# Side-chain swaps in an antibody Fv against an Lrp/AsnC family regulator

An arginine, one helical turn from an oppositely charged aspartate, marked the site examined on this Lrp/AsnC family transcriptional regulator from the TACK group. Nothing was measured in an assay: all structures and effects on binding were computed predictions.

Target sequence: MLEAFIAVSVRPSSTTDLKRSFSANEKIKEVFYVTGEFDFLMKVEAANTFELAKIIEGLRSQEGVENTVTFIVLEKLK

Starting Fv, heavy and light variable domains: VH: EVQLVQSGAEVKKPGESLKISCKGSGYSFSNSTIGWVRQMPGKGLEWMGIIYNIDSDTRYSPSFQGQVTISADKSITTAYLQWSSLKASDTAMYYCARSLGGGPNRGSYWGQGTLVTVSS VL: DIVMTQTPLSSPVTLGQPASISCRSSQSLVYKLGNNYLSWLQQRPGQPPRLLIYKNKPADSGVPDRFSGSGAGTDFTLKISRVEAEDVGVYYCMQGLQYPLTFGGGTKVEIK

Modelled complex:
Amino acid sequence: MLEAFIAVSVRPSSTTDLKRSFSANEKIKEVFYVTGEFDFLMKVEAANTFELAKIIEGLRSQEGVENTVTFIVLEKLK
Amino acid sequence: EVQLVQSGAEVKKPGESLKISCKGSGYSFSNSTIGWVRQMPGKGLEWMGIIYNIDSDTRYSPSFQGQVTISADKSITTAYLQWSSLKASDTAMYYCARSLGGGPNRGSYWGQGTLVTVSS
Amino acid sequence: DIVMTQTPLSSPVTLGQPASISCRSSQSLVYKLGNNYLSWLQQRPGQPPRLLIYKNKPADSGVPDRFSGSGAGTDFTLKISRVEAEDVGVYYCMQGLQYPLTFGGGTKVEIK
Repeated sequence: MLEAFIAVSVRPSSTTDLKRSFSANEKIKEVFYVTGEFDFLMKVEAANTFELAKIIEGLRSQEGVENTVTFIVLEKLK
Repeated sequence: EVQLVQSGAEVKKPGESLKISCKGSGYSFSNSTIGWVRQMPGKGLEWMGIIYNIDSDTRYSPSFQGQVTISADKSITTAYLQWSSLKASDTAMYYCARSLGGGPNRGSYWGQGTLVTVSS
Repeated sequence: DIVMTQTPLSSPVTLGQPASISCRSSQSLVYKLGNNYLSWLQQRPGQPPRLLIYKNKPADSGVPDRFSGSGAGTDFTLKISRVEAEDVGVYYCMQGLQYPLTFGGGTKVEIK
């Protein structure tokens, strides 16, 4: 089981709709609307790298999603 | 490969209903969006609206709000555009698109278009 | 609504010569980190539109390097450094800043 964090930036026109869409996505375990360079920070879990890639492709195919950066968890320290 | 395939051309009379389709393949349809664009004969492009396929959340351009219905069926990876009562002014080419506005490291994907002709 | 105004309406160009297309928005398209939410689409005769330029950069690796986007705020330019026969078509600017998404009226590029 892979754990990953994904930072996502979006167009402002799509923010309200993407908040709703991300909240409805069962593949996203936690999602936060954040300050700074990115608009969202989300936690996902996947069985393997193929399934993680499908989650990322799904995010990137939504209208208004600008960029995603993925951080695969190597070790949970706390 | 990512493909959007639209239903064929339609010839209709004013007052008739119509539902045209856009079938996506080669990607995760349920986690994606479909936008619709109208192009009247010899004219430019007009954004009609968008559907978020995961929960059917939709947004319409004010010009099309109440004039058309955008919907999707995730089980067959298909989005729809429909009219309850067509007008002659609905004569146009209609495109569906994924990622209409684009983004880094991805193109936009467009259907081939569906020509709708409404005349008496 | 954000109004997008393109000039010229038609741009006849000699093969191998440059072409320049202007797009003006009724309000600034700038958002976070200086990003300008302006896209350029190409529609070749008989084909659906194709995304060409996104935020002044090529949309993907298939976009020839003769196409470049520039500008900020309310004024944007698409340039074709050397027009080729395959560049014939209509070019649209589009803003992605707010709904409704809106397009410019289009600029027809043709070979004279």

Numbering ran sequentially along each chain, without an antibody scheme. Binder residues are labelled heavy or light, and all others belong to the target. Each mutant was made from, and compared with, the best design so far, called the incumbent.

## Heavy CDR-H1 and CDR-H2

Swapping heavy isoleucine 54 to valine left the predicted grip on the target about the same, and the starting design remained the incumbent. Isoleucine lay against Ser21, Ala24 and Asn25. The shorter valine gave up only Asn25, suggesting that this contact contributed little.

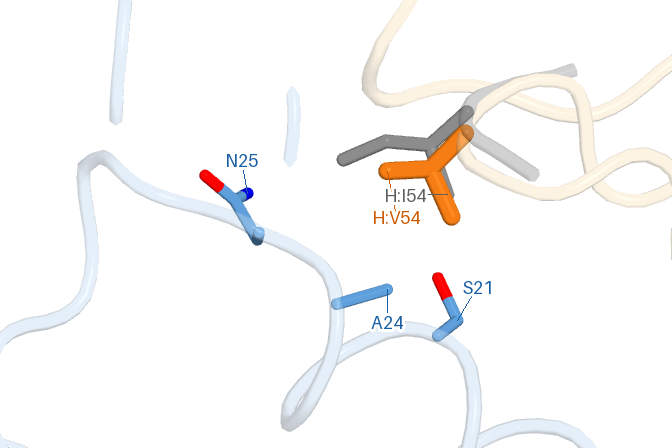
Heavy isoleucine 54 (old side chain, gray) to valine (new, orange), with target Ser21, Ala24 and Asn25 (blue). In every panel, a dashed line is a polar contact in that particular model; a bond that most other predictions lack is treated as absent in the text.

For the heavy tyrosine 27 to histidine mutant, modelled binding strength held roughly steady, and the swap was not kept. Tyrosine grazed Glu57, whereas histidine rested on target Lys54, apparently an even trade.

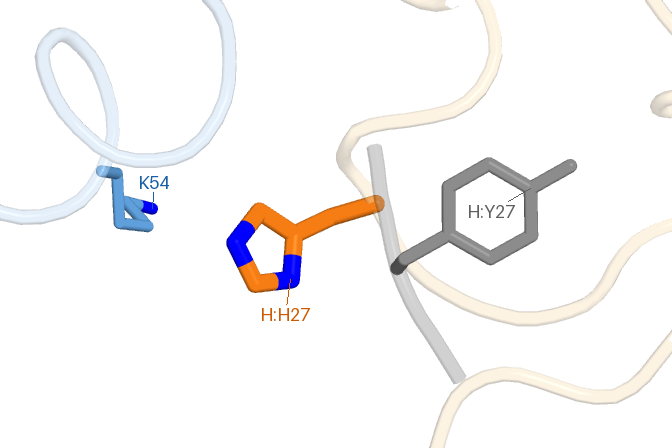
Heavy tyrosine 27 to histidine, with target Lys54 and the old binder overlaid on the new pose.

Changing heavy threonine 33 to glycine seemed to help predicted binding greatly, and this mutant became the incumbent. Threonine had pressed on Gln62 and hydrogen-bonded to the Glu63 backbone, while glycine hardly reached Glu63. However, heavy Asn31 now settled against Ser61, and heavy Tyr52 against Glu63. Removing the branched side chain may have let these neighbours fit more closely.

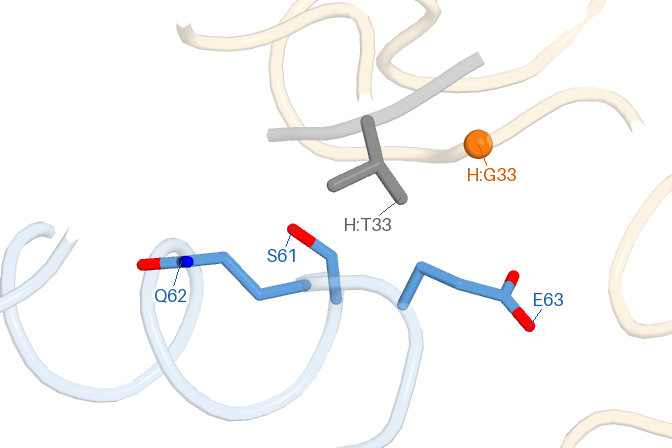
Heavy threonine 33 to glycine, with target Ser61, Gln62 and Glu63.

Grafting the swap of heavy aspartate 57 to valine onto the incumbent improved its computed grip, and valine was carried forward. Aspartate had formed a salt bridge with Arg20 but lay against the like-charged Asp17. Valine leaned on Arg20, and heavy Asp55 took over the bridge. Relief of repulsion plausibly outweighed the loss of contacts from light Tyr31 to Asp39 and light Tyr37 to Arg11.

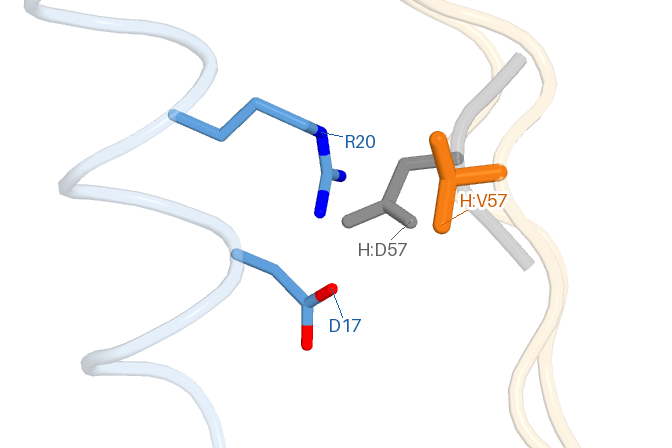
Heavy aspartate 57 to valine, with target Asp17 and Arg20.

## Heavy loops around target Arg60 and Ser61

For the heavy arginine 106 to glutamine mutant, predicted binding strength grew, making it the incumbent. This CDR-H3 arginine had begun near the like-charged Arg60 and by now held no stable target contact. Glutamine hydrogen-bonded to the backbone of Arg60, Gln62 and Val65. Heavy Asn105 also bonded to Arg60, while heavy Gly102 and light Tyr37 engaged Arg11. A neutral amide probably let the loop approach this positive patch more easily.

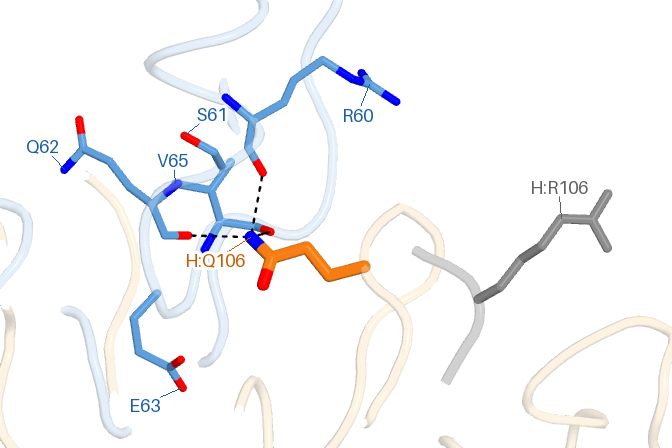
Heavy arginine 106 to glutamine, with target Arg60, Gln62 and Val65 and the old binder overlaid on the new pose.

Changing heavy serine 32 to tyrosine appeared to hurt modelled binding severely, so serine stayed. Serine had only brushed Ser61 and Glu63. Tyrosine lay against Ser61, and heavy Gly33 gained a backbone bond to Glu63, but hydrogen bonds from heavy Tyr52 to Ser14 and heavy Asn105 to Arg60 disappeared. The bulky ring may have displaced the adjoining loops.

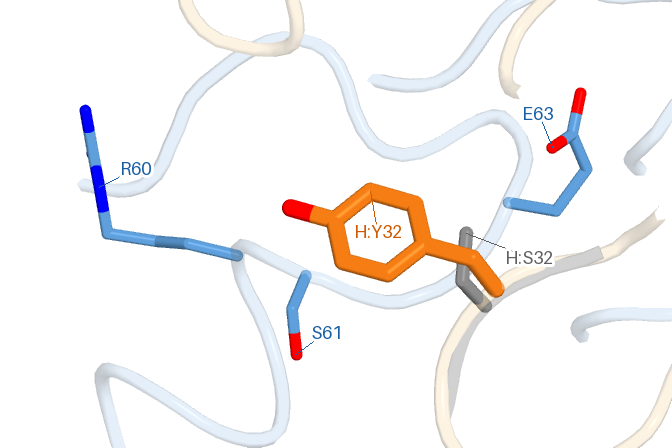
Heavy serine 32 to tyrosine, with target Arg60, Ser61 and Glu63.

## Light CDR-L3 and CDR-L1

Swapping light leucine 97 to glycine left the expected grip essentially unchanged, and the incumbent stood. Packing against Pro12 vanished, as did bonds from heavy Gly102 to Arg11 and light Tyr31 to target Tyr33. The main-chain hydrogen bond with Ser13, which required no side chain, survived and perhaps explained the tolerance.

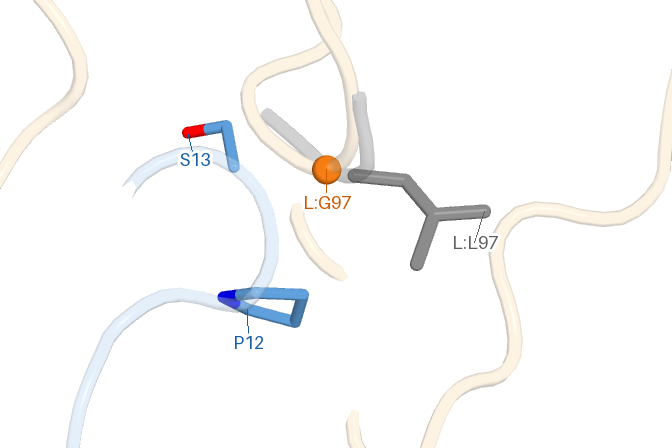
Light leucine 97 to glycine, with target Pro12 and Ser13.

For the light lysine 32 to tyrosine mutant, computed binding strength shrank sharply, and lysine was retained. Its ammonium group had bonded to the backbone of Val34, Gly36 and Phe38 and paired with Asp39. Tyrosine merely skimmed Tyr33, Gly36 and Asp39. This cluster of carbonyl and carboxylate oxygens seemed suited to a compact positive group, which a neutral ring could not replace.

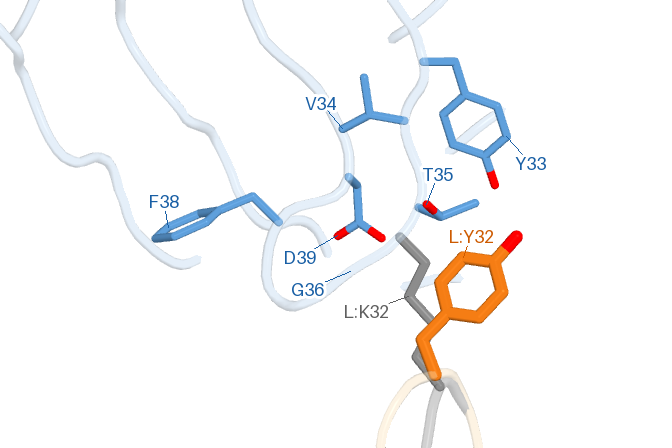
Light lysine 32 to tyrosine, with target Val34, Gly36, Phe38 and Asp39.

Changing light leucine 97 to tyrosine seemed to help predicted binding, and the mutant became the incumbent. Tyrosine preserved both the Pro12 packing and the Ser13 backbone bond. Light Tyr31 and light Lys32 closed in on Asp39, while CDR-H3 gained and lost hydrogen bonds. Aromatic rings often stack well on proline, although the contacts alone did not establish the cause.

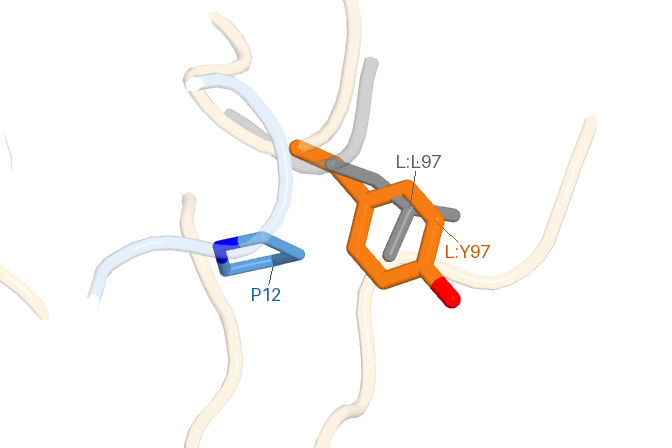
Light leucine 97 to tyrosine, with target Pro12.

## The tip of heavy CDR-H2

Swapping heavy isoleucine 54 to threonine loosened the incumbent's modelled grip, and the swap was dropped. Isoleucine by now rested on Gln62, whereas threonine scarcely reached Gln62 or Ser21. Heavy Gln106 regained a bond to the Gln62 backbone, but heavy Tyr52 lost its bond to Ser14. The smaller, more polar side chain probably supported the loop less well.

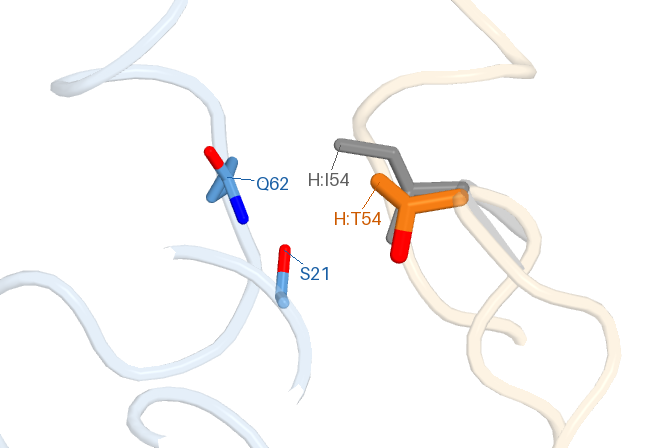
Heavy isoleucine 54 to threonine, with target Ser21 and Gln62.

For the heavy aspartate 55 to leucine mutant, predicted binding strength fell steeply, so aspartate stayed. Leucine lay against Arg20 and Ser21 but forfeited the Arg20 salt bridge, and heavy Tyr52 again lost Ser14. Nonpolar contact was apparently a poor substitute for the charge pair.

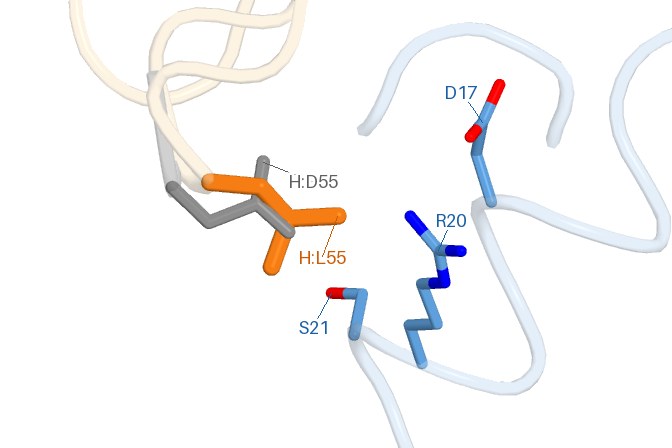
Heavy aspartate 55 to leucine, with target Asp17, Arg20 and Ser21.

Changing heavy isoleucine 54 to asparagine appeared to hurt computed binding and was not adopted. Asparagine traded the Gln62 packing for a hydrogen bond to Ser21. Heavy Gly102 regained Arg11, but heavy Tyr52 released Ser14 and heavy Gln106 left Ser61. Together with threonine and the earlier valine, this suggested a preference for nonpolar side chains here.

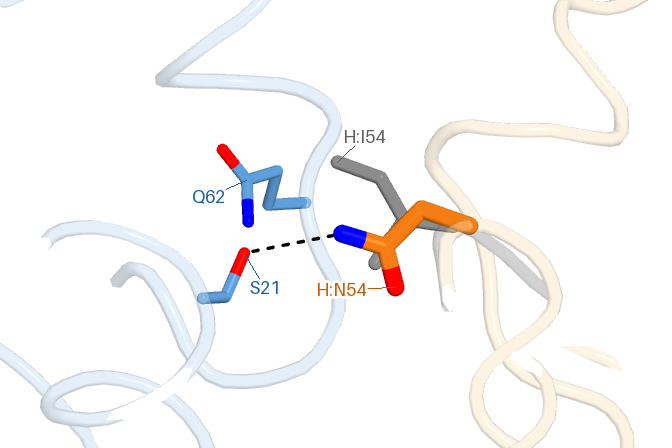
Heavy isoleucine 54 to asparagine, with target Ser21 and Gln62.

## Light loops near target Glu37 and Ser13

Swapping light leucine 33 to glutamine left the predicted grip much as it was, and leucine remained. Glutamine made no lasting contact where leucine had met Glu37, and light Lys32 lost its packing against Asp39. Both contacts seemed dispensable.

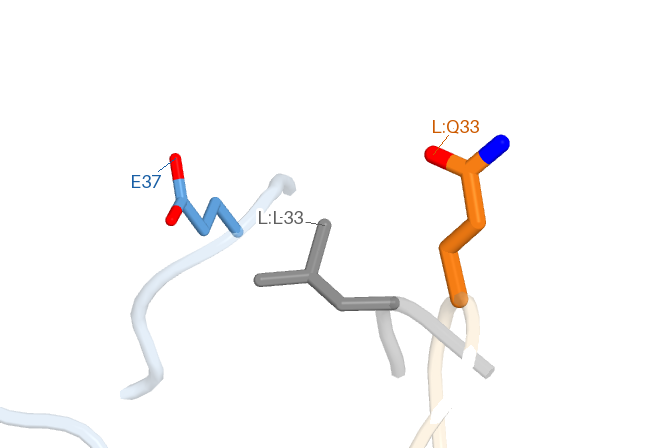
Light leucine 33 to glutamine, with target Glu37.

For the light glutamine 98 to asparagine mutant, expected binding strength persisted, and the incumbent stood. Either amide only grazed Ser13, so shortening the side chain presumably sacrificed little.

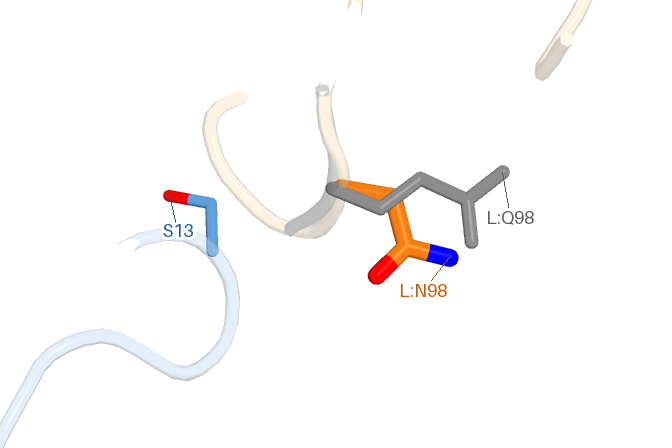
Light glutamine 98 to asparagine, with target Ser13.

## Heavy loops along target Arg60 to Glu66

Changing heavy asparagine 31 to threonine seemed not to matter for modelled binding, and asparagine was kept. Threonine preserved the hydrogen bond and packing with Ser61, though not the main-chain bond with Glu63. Either small polar residue appeared adequate.

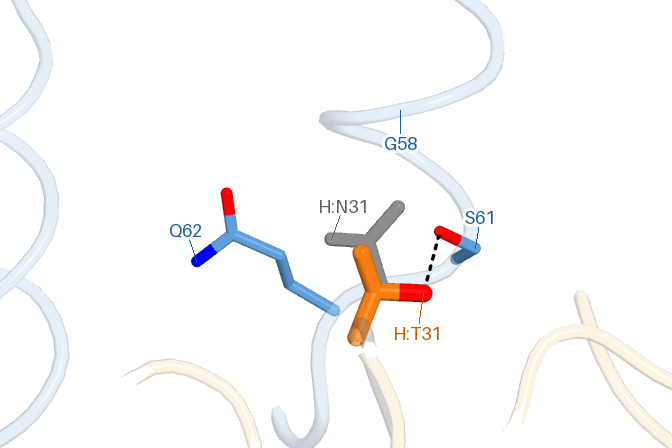
Heavy asparagine 31 to threonine, with target Gly58, Ser61 and Gln62.

Swapping heavy asparagine 105 to arginine left the computed grip about level, and the incumbent stayed. Asparagine had bonded to the Arg60 side chain and the backbone of Arg60, Val65 and Glu66. Arginine kept only the Glu66 bond and packing against Arg60, while bringing like charges together. The contacts did not explain why this was tolerated.

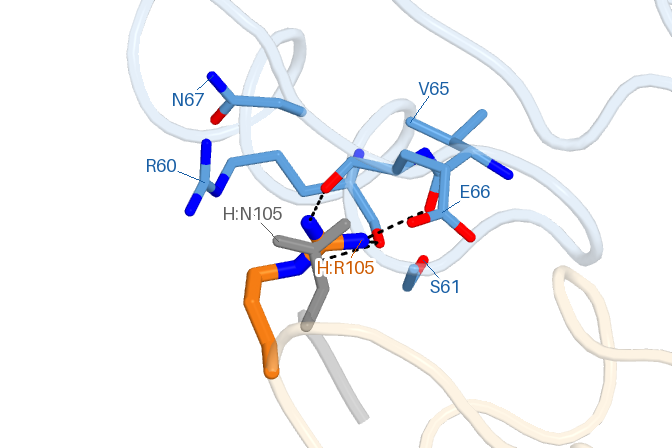
Heavy asparagine 105 to arginine, with target Arg60, Val65 and Glu66.

## Heavy CDR-H2 opposite target Arg20

For the heavy aspartate 55 to glutamate mutant, predicted binding strength shrank greatly, and the swap was discarded. Glutamate retained the charge but lost the Arg20 salt bridge and only brushed Ala24. The extra methylene probably carried the carboxylate out of position.

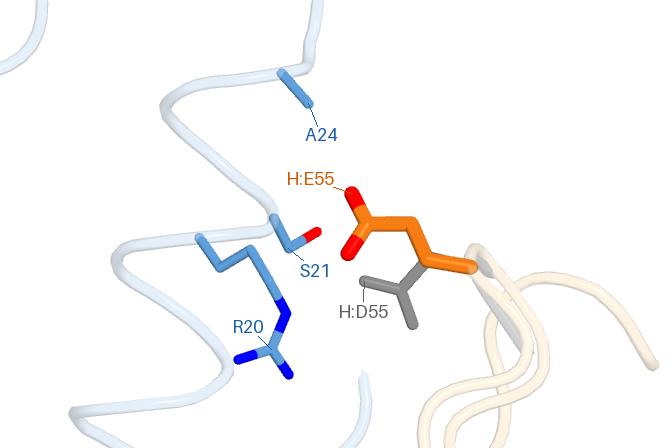
Heavy aspartate 55 to glutamate, with target Arg20, Ser21 and Ala24.

Returning heavy valine 57 to aspartate seemed to make little difference to predicted binding, so valine stayed. Where valine had simply leaned on Arg20, aspartate bridged to it, again beside Asp17, and heavy Asp55 lost its own bridge. These contacts did not explain why the earlier gain was not undone; the intervening swaps may have reduced valine's advantage.

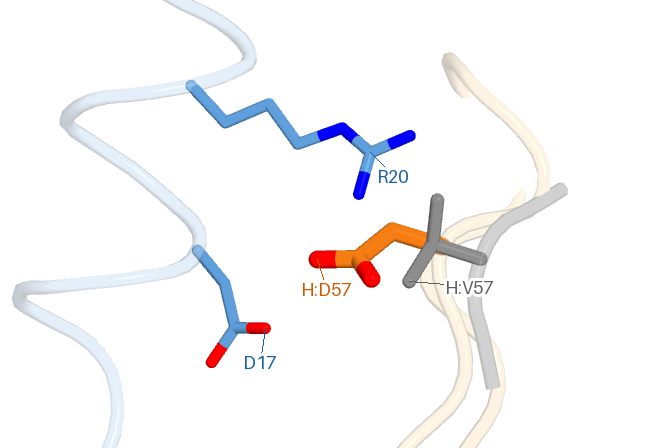
Heavy valine 57 to aspartate, with target Asp17 and Arg20.

## The whole interface

The best design combined heavy threonine 33 to glycine, heavy aspartate 57 to valine, heavy arginine 106 to glutamine and light leucine 97 to tyrosine. It was predicted to bind far better than the start, with a confidently modelled interface.

Final sequence: VH: EVQLVQSGAEVKKPGESLKISCKGSGYSFSNSGIGWVRQMPGKGLEWMGIIYNIDSVTRYSPSFQGQVTISADKSITTAYLQWSSLKASDTAMYYCARSLGGGPNQGSYWGQGTLVTVSS VL: DIVMTQTPLSSPVTLGQPASISCRSSQSLVYKLGNNYLSWLQQRPGQPPRLLIYKNKPADSGVPDRFSGSGAGTDFTLKISRVEAEDVGVYYCMQGYQYPLTFGGGTKVEIK

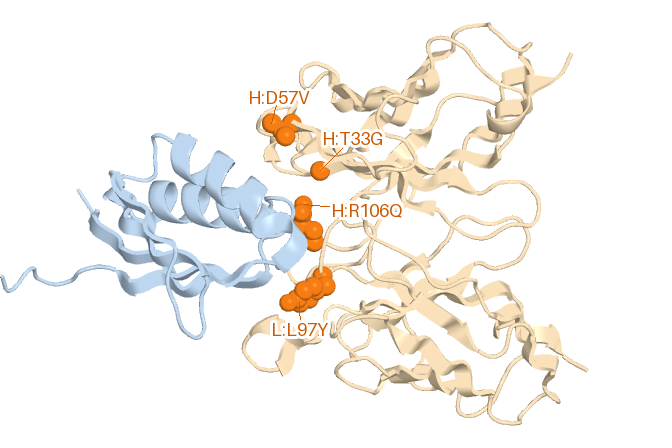
The final complex, with the target pale blue, the binder pale orange and side chains differing from the start as orange spheres.

The predictions favored precisely placed charges: lysine at light 32, facing Asp39 and the nearby backbone, and aspartate at heavy 55, facing Arg20. Along Arg60 to Glu66, they preferred small residues at heavy 32 and 33, and neutral glutamine over arginine at heavy 106. They also favored tyrosine at light 97 against Pro12 and a branched nonpolar residue at heavy 54, while the benefit of valine at heavy 57 depended on context. Heavy 27, 31 and 105 and light 33 and 98 tolerated the swaps tried. The choices to avoid were a bulky ring at heavy 32 or light 32, small polar residues at heavy 54, and removing or lengthening the acidic side chain at heavy 55.